# Side-chain replacements in an antibody against a Kitasatospora carrier domain-containing protein

The target was a carrier domain-containing protein from Kitasatospora: MPESALPAAELPTTALPAAELPAVEPVAPEPVDPEPVDPEPVDPGVRERIRRGVEEVLPRVLGVQLADIPANACFFDDYGLTSSGIVDLVLDIEETLAIQVDVEHLVIDDIRTVDSLTDYVVGHHVDED

The starting binder was an antibody Fv, its heavy (HC) and light (LC) chains each numbered sequentially: VH: QVQLVQSGAEVKKPGSSVKVSCKASGYTEYGPDDHWVRQAPGQGLEWIGYIFTFINLIEYNQKFKDKATITADESTNTAYMELSSLRSEDTAVYYCAREVDYEDYWGQGTLVTVSS VL: DIQMTQSPSTLSASVGDRVTITCSASSSIKNLHWYQQKPGKAPKLLIYTASNLASGVPARFSGSGSGTEFTLTISSLQPDDFATYYCHQFNITQNTFGQGTKVEVK

Computed backbone of the complex, before any changes:
Amino acid sequence: MPESALPAAELPTTALPAAELPAVEPVAPEPVDPEPVDPEPVDPGVRERIRRGVEEVLPRVLGVQLADIPANACFFDDYGLTSSGIVDLVLDIEETLAIQVDVEHLVIDDIRTVDSLTDYVVGHHVDED
Amino acid sequence: QVQLVQSGAEVKKPGSSVKVSCKASGYTEYGPDDHWVRQAPGQGLEWIGYIFTFINLIEYNQKFKDKATITADESTNTAYMELSSLRSEDTAVYYCAREVDYEDYWGQGTLVTVSS
Amino acid sequence: DIQMTQSPSTLSASVGDRVTITCSASSSIKNLHWYQQKPGKAPKLLIYTASNLASGVPARFSGSGSGTEFTLTISSLQPDDFATYYCHQFNITQNTFGQGTKVEVK
């Protein structure tokens, strides 16, 4: 698949060159099938952007300030996240990051902490056009 | 404004099964969760389980794990609970309840009577 | 397994009385709710997350507590308040009702 290296791919408004170029232009090529036992490393810039989006949404949904959310805190047991809160969390993440999150495979363990939710979104999103 | 309407009362014989429906009307919001609660005559409330349709999460009270089966049909906005192998001690009013957008709504209750 | 124990099981009171109902959890919880139920009716939410008054609930109802000990208080009992009250621990992973407390006319 040719790299879309022309001026449109350079997106003149980007401040973060590597982060501005999400992977995946999936149209014609064979779908990426996850073959490896170990998943390929995710671009740290992508993960960091998604984590920031998650962290931007959390205070409103949990009703606390971000500084008050330890990295290993359980959203359910420590902050009482409800089913309505889960819906808000996912939808607000999608809006904040301009992505769609595939919830078909979402399980309760994926939404327990900041880290688990970030990892799930990294592995299960597509950019909105 | 959410309204939950449950199916009508049932009289069943021991060993049979029953399926109670809970239809929401006036509301089509994405991702509600539906709970099932029972109350035997003169007794307290007892949680049976719930389904959270946003991620198809289904959880049961361990007491009811082999007794109750909870399902939902998102296209008709209807939740279902089936009780199997009915016994006389399963005689109770069965409620559905829904949390949507931090609001709590209850159906009118369905009396299931298990009698020879 | 979280057990929820209410006290008392039955309480006789008169209009105007201050009524206090307690709920004890076997381990610490965050999402404790209080419900009111009248005969033949579905339960009605009164207090959510220990101390927040649900919409349309009179201000004479209040909730307090955290951790394992919670209290529902009716500051001045009214005729409409004779009912059964349940505490309820509810979140995405845990769900348990207390046994109930019947508040009846003295």

All structures and outcomes described here were computed from predictions of the binding interface, and none was measured.

## The heavy-chain loops around target S83

The first variant, HC F52T, brought predicted binding down relative to the starting design. In CDR-H2, the phenylalanine had rested against S83, I86 and V87 on a target helix. Threonine made no lasting contact, and the binder adopted a different pose. A short, partly polar side chain probably could not cover this largely nonpolar patch as the ring had.

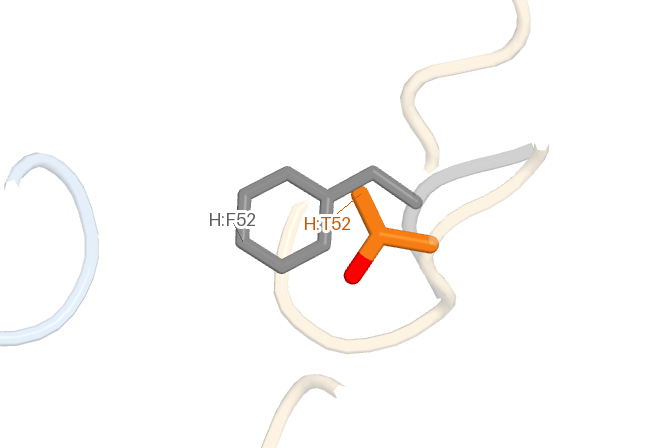
HC F52T is shown with the old binder laid onto the new pose, the old side chain gray and the new one orange; target residues, blue in close-ups, are too distant to appear here. Here and below, any dashes link polar atoms that lie close in one sampled model; a bond that most other predictions lack is treated as absent in the text.

Under HC D33G, in CDR-H1, the modelled affinity hardly moved. The aspartate had touched target S83 and formed a hydrogen bond with it, whereas glycine bonded to that serine through its backbone. As the pose shifted, HC F54 gained contact with target L106, and HC I55 with target I86 and V107, while HC D101 and HC Y102 lost backbone hydrogen bonds to target S84. These gains and losses may have cancelled, and the starting sequence remained the working design.

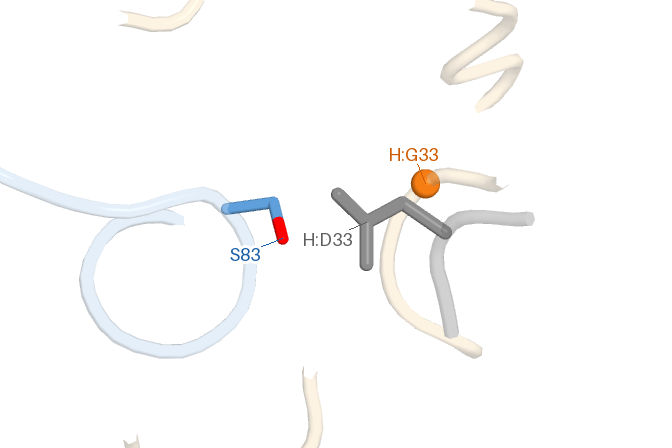
HC D33G is shown beside target S83.

Next HC F52L was examined, and it diminished computed binding. Leucine kept the contact with target S83 but not those with I86 and V87. The binder shifted, bringing HC L57 against target I108 and LC N91 against target F76, with a hydrogen bond to that phenylalanine's backbone. Meanwhile HC F54 left target I86, and the hydrogen bonds from HC E99 to target S83 and HC D101 to target S84 disappeared. Since both leucine and threonine fell short, the position seemed to need the breadth of a ring, beyond simple hydrophobicity.

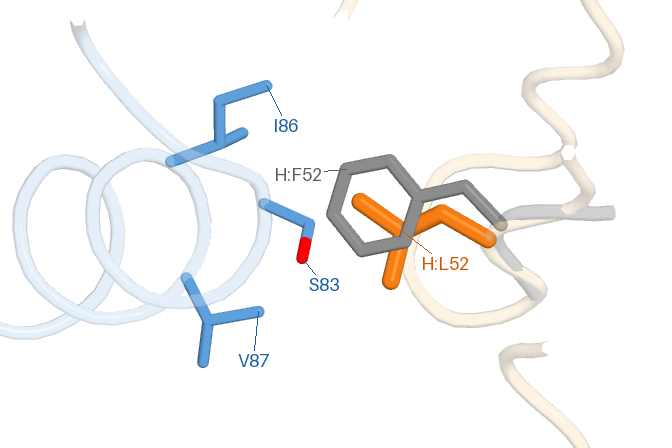
HC F52L is shown with target S83, I86 and V87.

## The light chain beside target G80

The replacement LC N31H left predicted affinity about as it was. In CDR-L1, the asparagine had lain against target G80 and hydrogen-bonded to its backbone. In a different pose, histidine made the same kinds of contact with both target Y79 and G80. Either side chain can donate a hydrogen bond to an exposed backbone, which may be why they served similarly. The wider contact brought no clear advantage, so asparagine stayed.

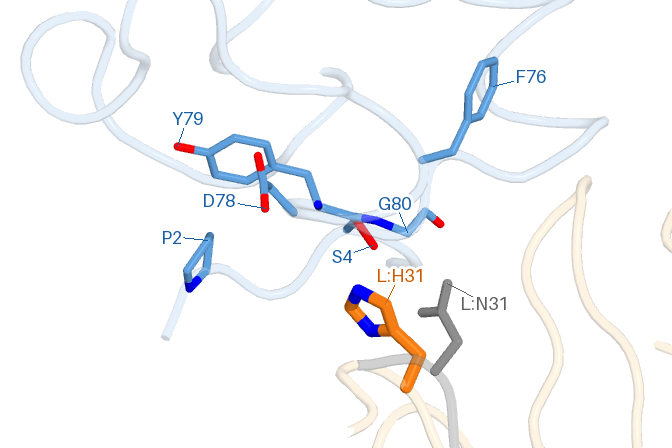
LC N31H is shown with target P2, S4, F76, D78, Y79 and G80, with the old binder laid onto the new pose.

## The edges near target I108 and V87

According to the structural model, HC L57W decreased binding. The CDR-H2 leucine had only grazed target I108, and tryptophan settled more fully against it. However, the pose shifted, and HC Y102 lost its backbone hydrogen bond to target S84 along with its packing against G85 and D88. Making room for the bulky ring apparently cost more elsewhere than it gained locally.

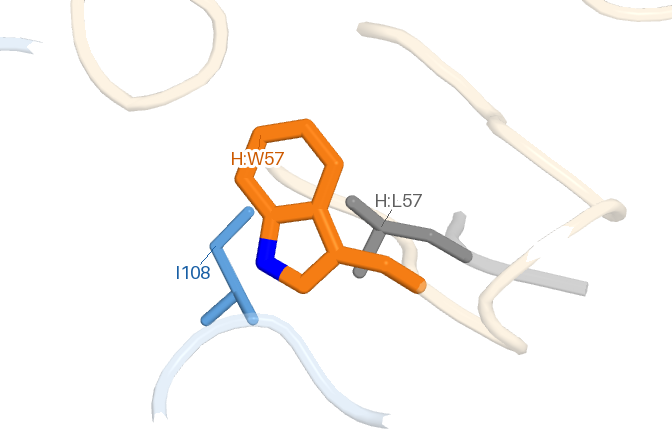
HC L57W is shown next to target I108.

With HC Y30V on the binder, predicted binding was down against the working design. This CDR-H1 tyrosine had just brushed target V87, and valine found no consistent contact. In the shifted pose HC L57 met target I108, but hydrogen bonds were lost from HC E99 to target S83 and from HC D101 and HC Y102 to target S84. The tyrosine's faint contact hardly explained the result, though its larger side chain may have helped set the binder's angle of approach.

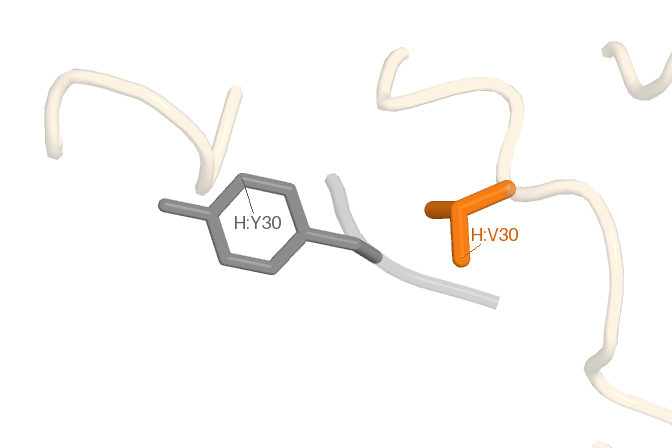
HC Y30V is shown with the old binder laid onto the new pose and no target residue near enough to draw.

Under HC Y30R, the computed affinity moved upward. Where tyrosine had scarcely reached target V87, arginine lay against both S84 and V87 and formed a hydrogen bond to S84, with the binder in a new pose. Arginine has a long, flexible stem that can cover nonpolar surface and a tip that donates hydrogen bonds. That combination plausibly let it engage a helix that tyrosine had only skimmed and valine had missed. This variant became the working design.

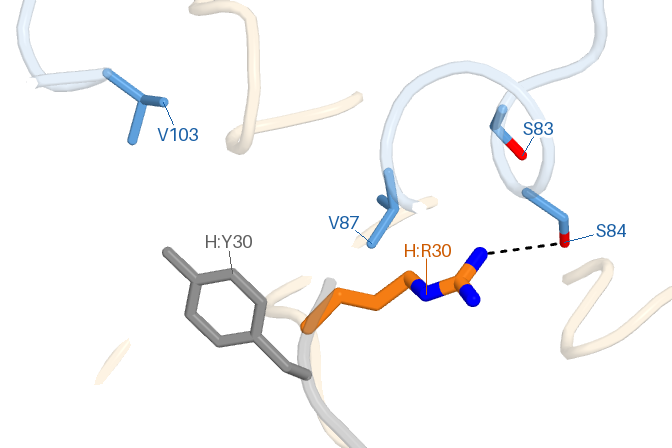
HC Y30R is shown with target S83, S84, V87 and V103.

## CDR-H2 and CDR-H3 along the target helices

On that background HC E99L was examined, and predicted binding was diminished. The CDR-H3 glutamate had formed hydrogen bonds to target S83 and S84. Leucine, whose side chain cannot make such bonds, held no steady contact, and the pose changed. The serines likely needed a polar acceptor opposite them, so glutamate was retained.

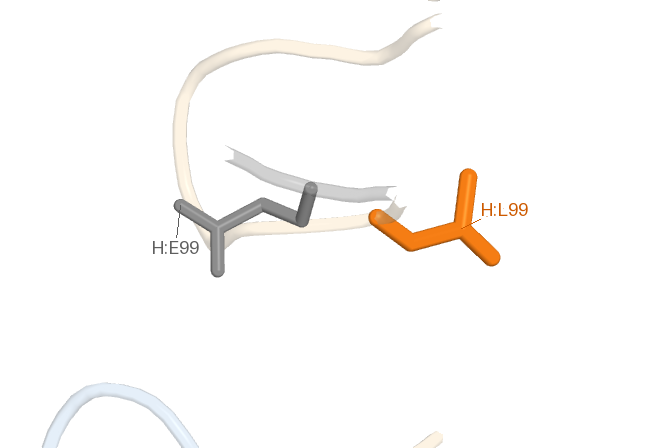
HC E99L is shown with the old binder laid onto the new pose and no target residue within drawing distance.

The replacement HC F54W greatly weakened modelled affinity. In CDR-H2, the phenylalanine had occupied a hydrophobic surface formed by target I86, V87 and V90 on the helix and V103 and L106 in a loop. Tryptophan kept these contacts except for L106, and the binder took up a different pose. That loss alone seemed small for so large a drop, suggesting that the site suited a phenyl ring closely and could not take the larger indole without disturbing the overall fit.

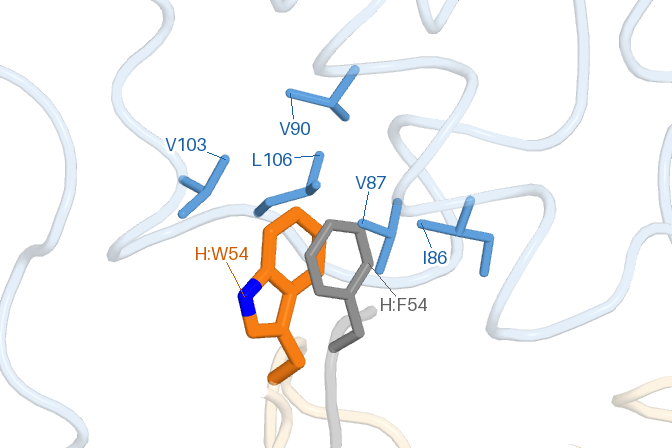
HC F54W is shown with target I86, V87, V90, V103 and L106, with the old binder laid onto the new pose.

According to the model, HC L57N left binding essentially unaffected. In the working design, leucine now rested against target I108, and asparagine did likewise despite a different pose. Taken with the earlier tryptophan variant, this suggested that modest size mattered more here than hydrophobic character, although the two were tried on different backgrounds. Leucine was kept.

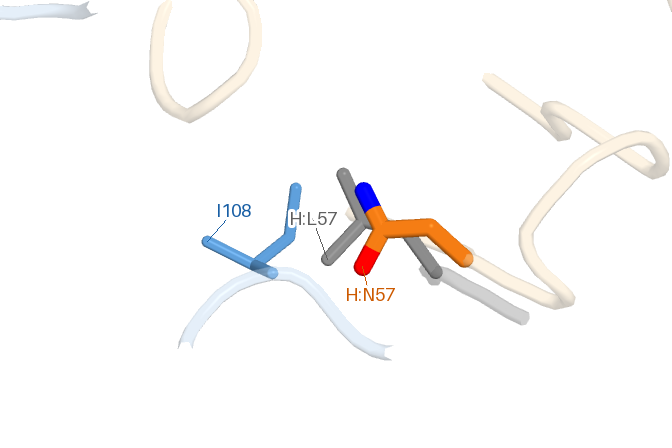
HC L57N is shown beside target I108.

With HC Y102W in CDR-H3, predicted binding was roughly flat against the working design. Tyrosine had contacted target S84, whereas tryptophan leaned on target T82. The accompanying shift separated HC F54 from target L106 and HC I55 from target V107, and broke the hydrogen bond from HC E99 to target S84. The broad ring may have compensated, but the contacts did not fully explain the even result. The replacement was not carried forward.

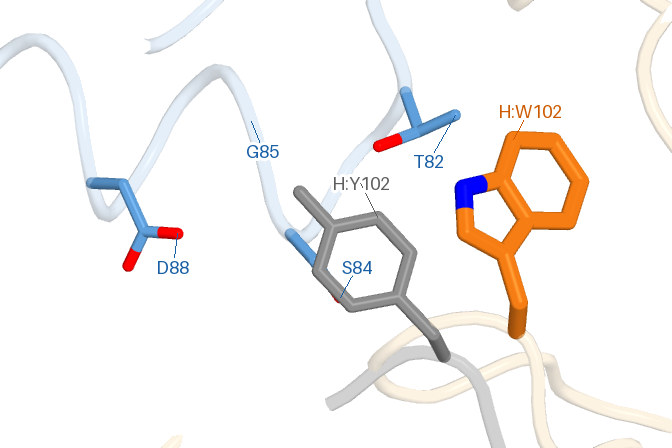
HC Y102W is shown with target T82, S84, G85 and D88.

Under HC Y102L, the expected affinity moved downward. Leucine gave up the tyrosine's contact with target S84 without establishing another, and the binder sat differently. Because tryptophan had been tolerated, the likely requirement was a large aromatic side chain able to reach the beginning of this target helix.

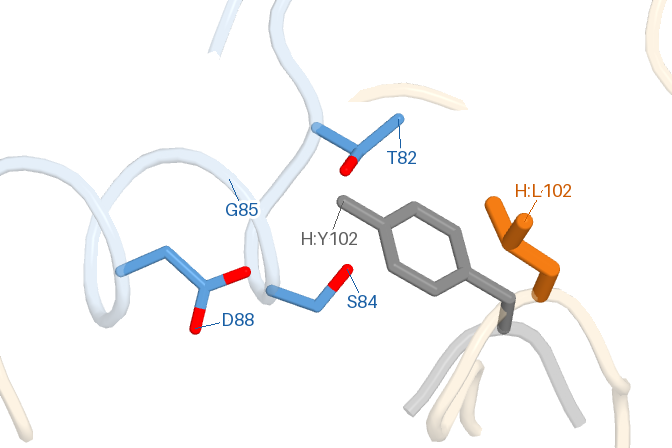
HC Y102L is shown with target T82, S84, G85 and D88.

When HC I55L was examined, computed binding was diminished. The CDR-H2 isoleucine had nestled among target I86, L106, V107, I108 and I111, and leucine retained all but V107. Its neighbour HC N56 also lost a hydrogen bond to the backbone of target L106. In the shifted pose, HC Y102 regained its backbone hydrogen bond to target S84 and its contacts with G85 and D88, evidently without making up the difference. Since isoleucine and leucine differ only in branching, shape was the probable cause, and isoleucine stayed.

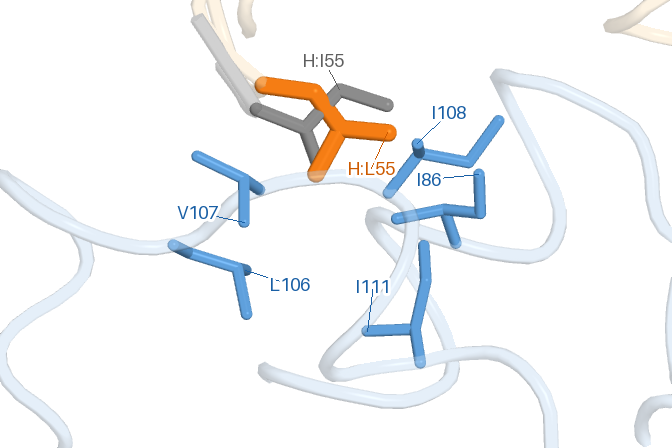
HC I55L is shown among target I86, L106, V107, I108 and I111.

## CDR-L1 over target D78 to G80

The replacement LC K30L improved predicted affinity. Lysine had lain across target D78, Y79 and G80 without forming a salt bridge to the aspartate, and leucine covered the same residues. The pose shifted, restoring the backbone hydrogen bond from HC Y102 to target S84 and drawing HC R30 off target V87. The position apparently contributed through packing, which leucine could supply without the cost of partly burying a charge. The restored hydrogen bond may also have helped. This replacement joined the working design.

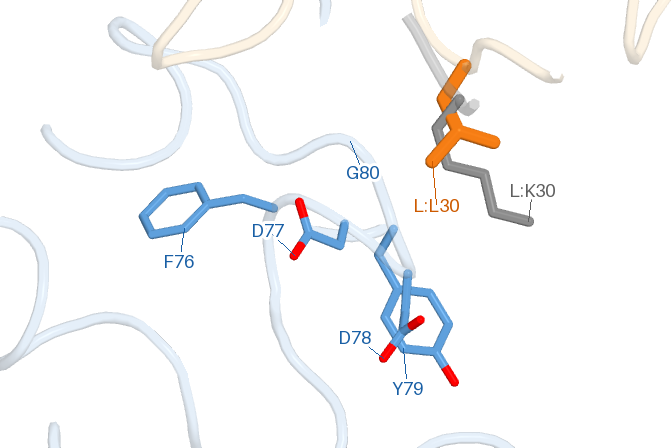
LC K30L is shown with target F76, D77, D78, Y79 and G80.

## The interface as a whole

The best design overall was HC Y30R/LC K30L, which was predicted to bind far better than the start and had a confidently modelled interface. Its sequence was: VH: QVQLVQSGAEVKKPGSSVKVSCKASGYTERGPDDHWVRQAPGQGLEWIGYIFTFINLIEYNQKFKDKATITADESTNTAYMELSSLRSEDTAVYYCAREVDYEDYWGQGTLVTVSS VL: DIQMTQSPSTLSASVGDRVTITCSASSSILNLHWYQQKPGKAPKLLIYTASNLASGVPARFSGSGSGTEFTLTISSLQPDDFATYYCHQFNITQNTFGQGTKVEVK

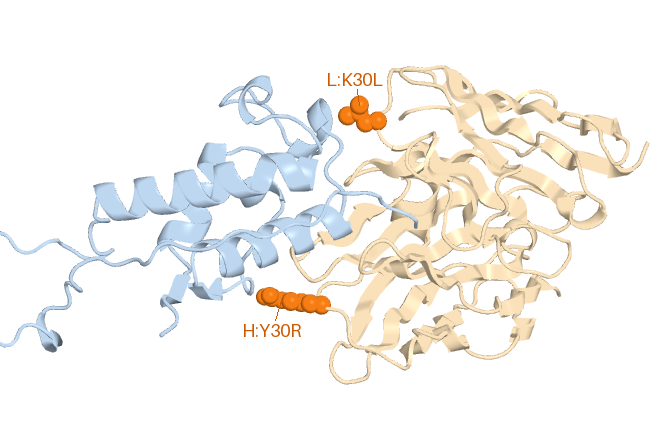
The whole final complex is shown with the target pale blue, the binder pale orange and the side chains of HC Y30R/LC K30L as orange spheres.

The predictions favored a closely fitted hydrophobic centre in CDR-H2. HC F52 covered target S83, I86 and V87, HC F54 spanned that helix and the loop bearing V103 and L106, and HC I55 extended toward target I108 and I111. LC I92, never varied, added packing against target F76, S83, I86 and I108. Beside this centre, the models preferred a hydrogen-bond acceptor, HC E99, opposite target S83 and S84, and an aromatic residue at HC 102.

At the edges, they favored nonpolar leucine over lysine at LC 30 and the long reach of arginine at HC 30. In the final complex that arginine rested on target L91, so its benefit could not be tied to its earlier hydrogen bond with target S84. HC 33, HC 57 and LC 31 were more forgiving, accepting glycine, asparagine and histidine respectively without predicted gain.

The predictions argued against smaller, nonaromatic residues at HC 52 and HC 102, a short side chain at HC 30, a nonpolar one at HC 99, altered branching at HC 55, and the bulk of tryptophan at HC 57 and, above all, at HC 54.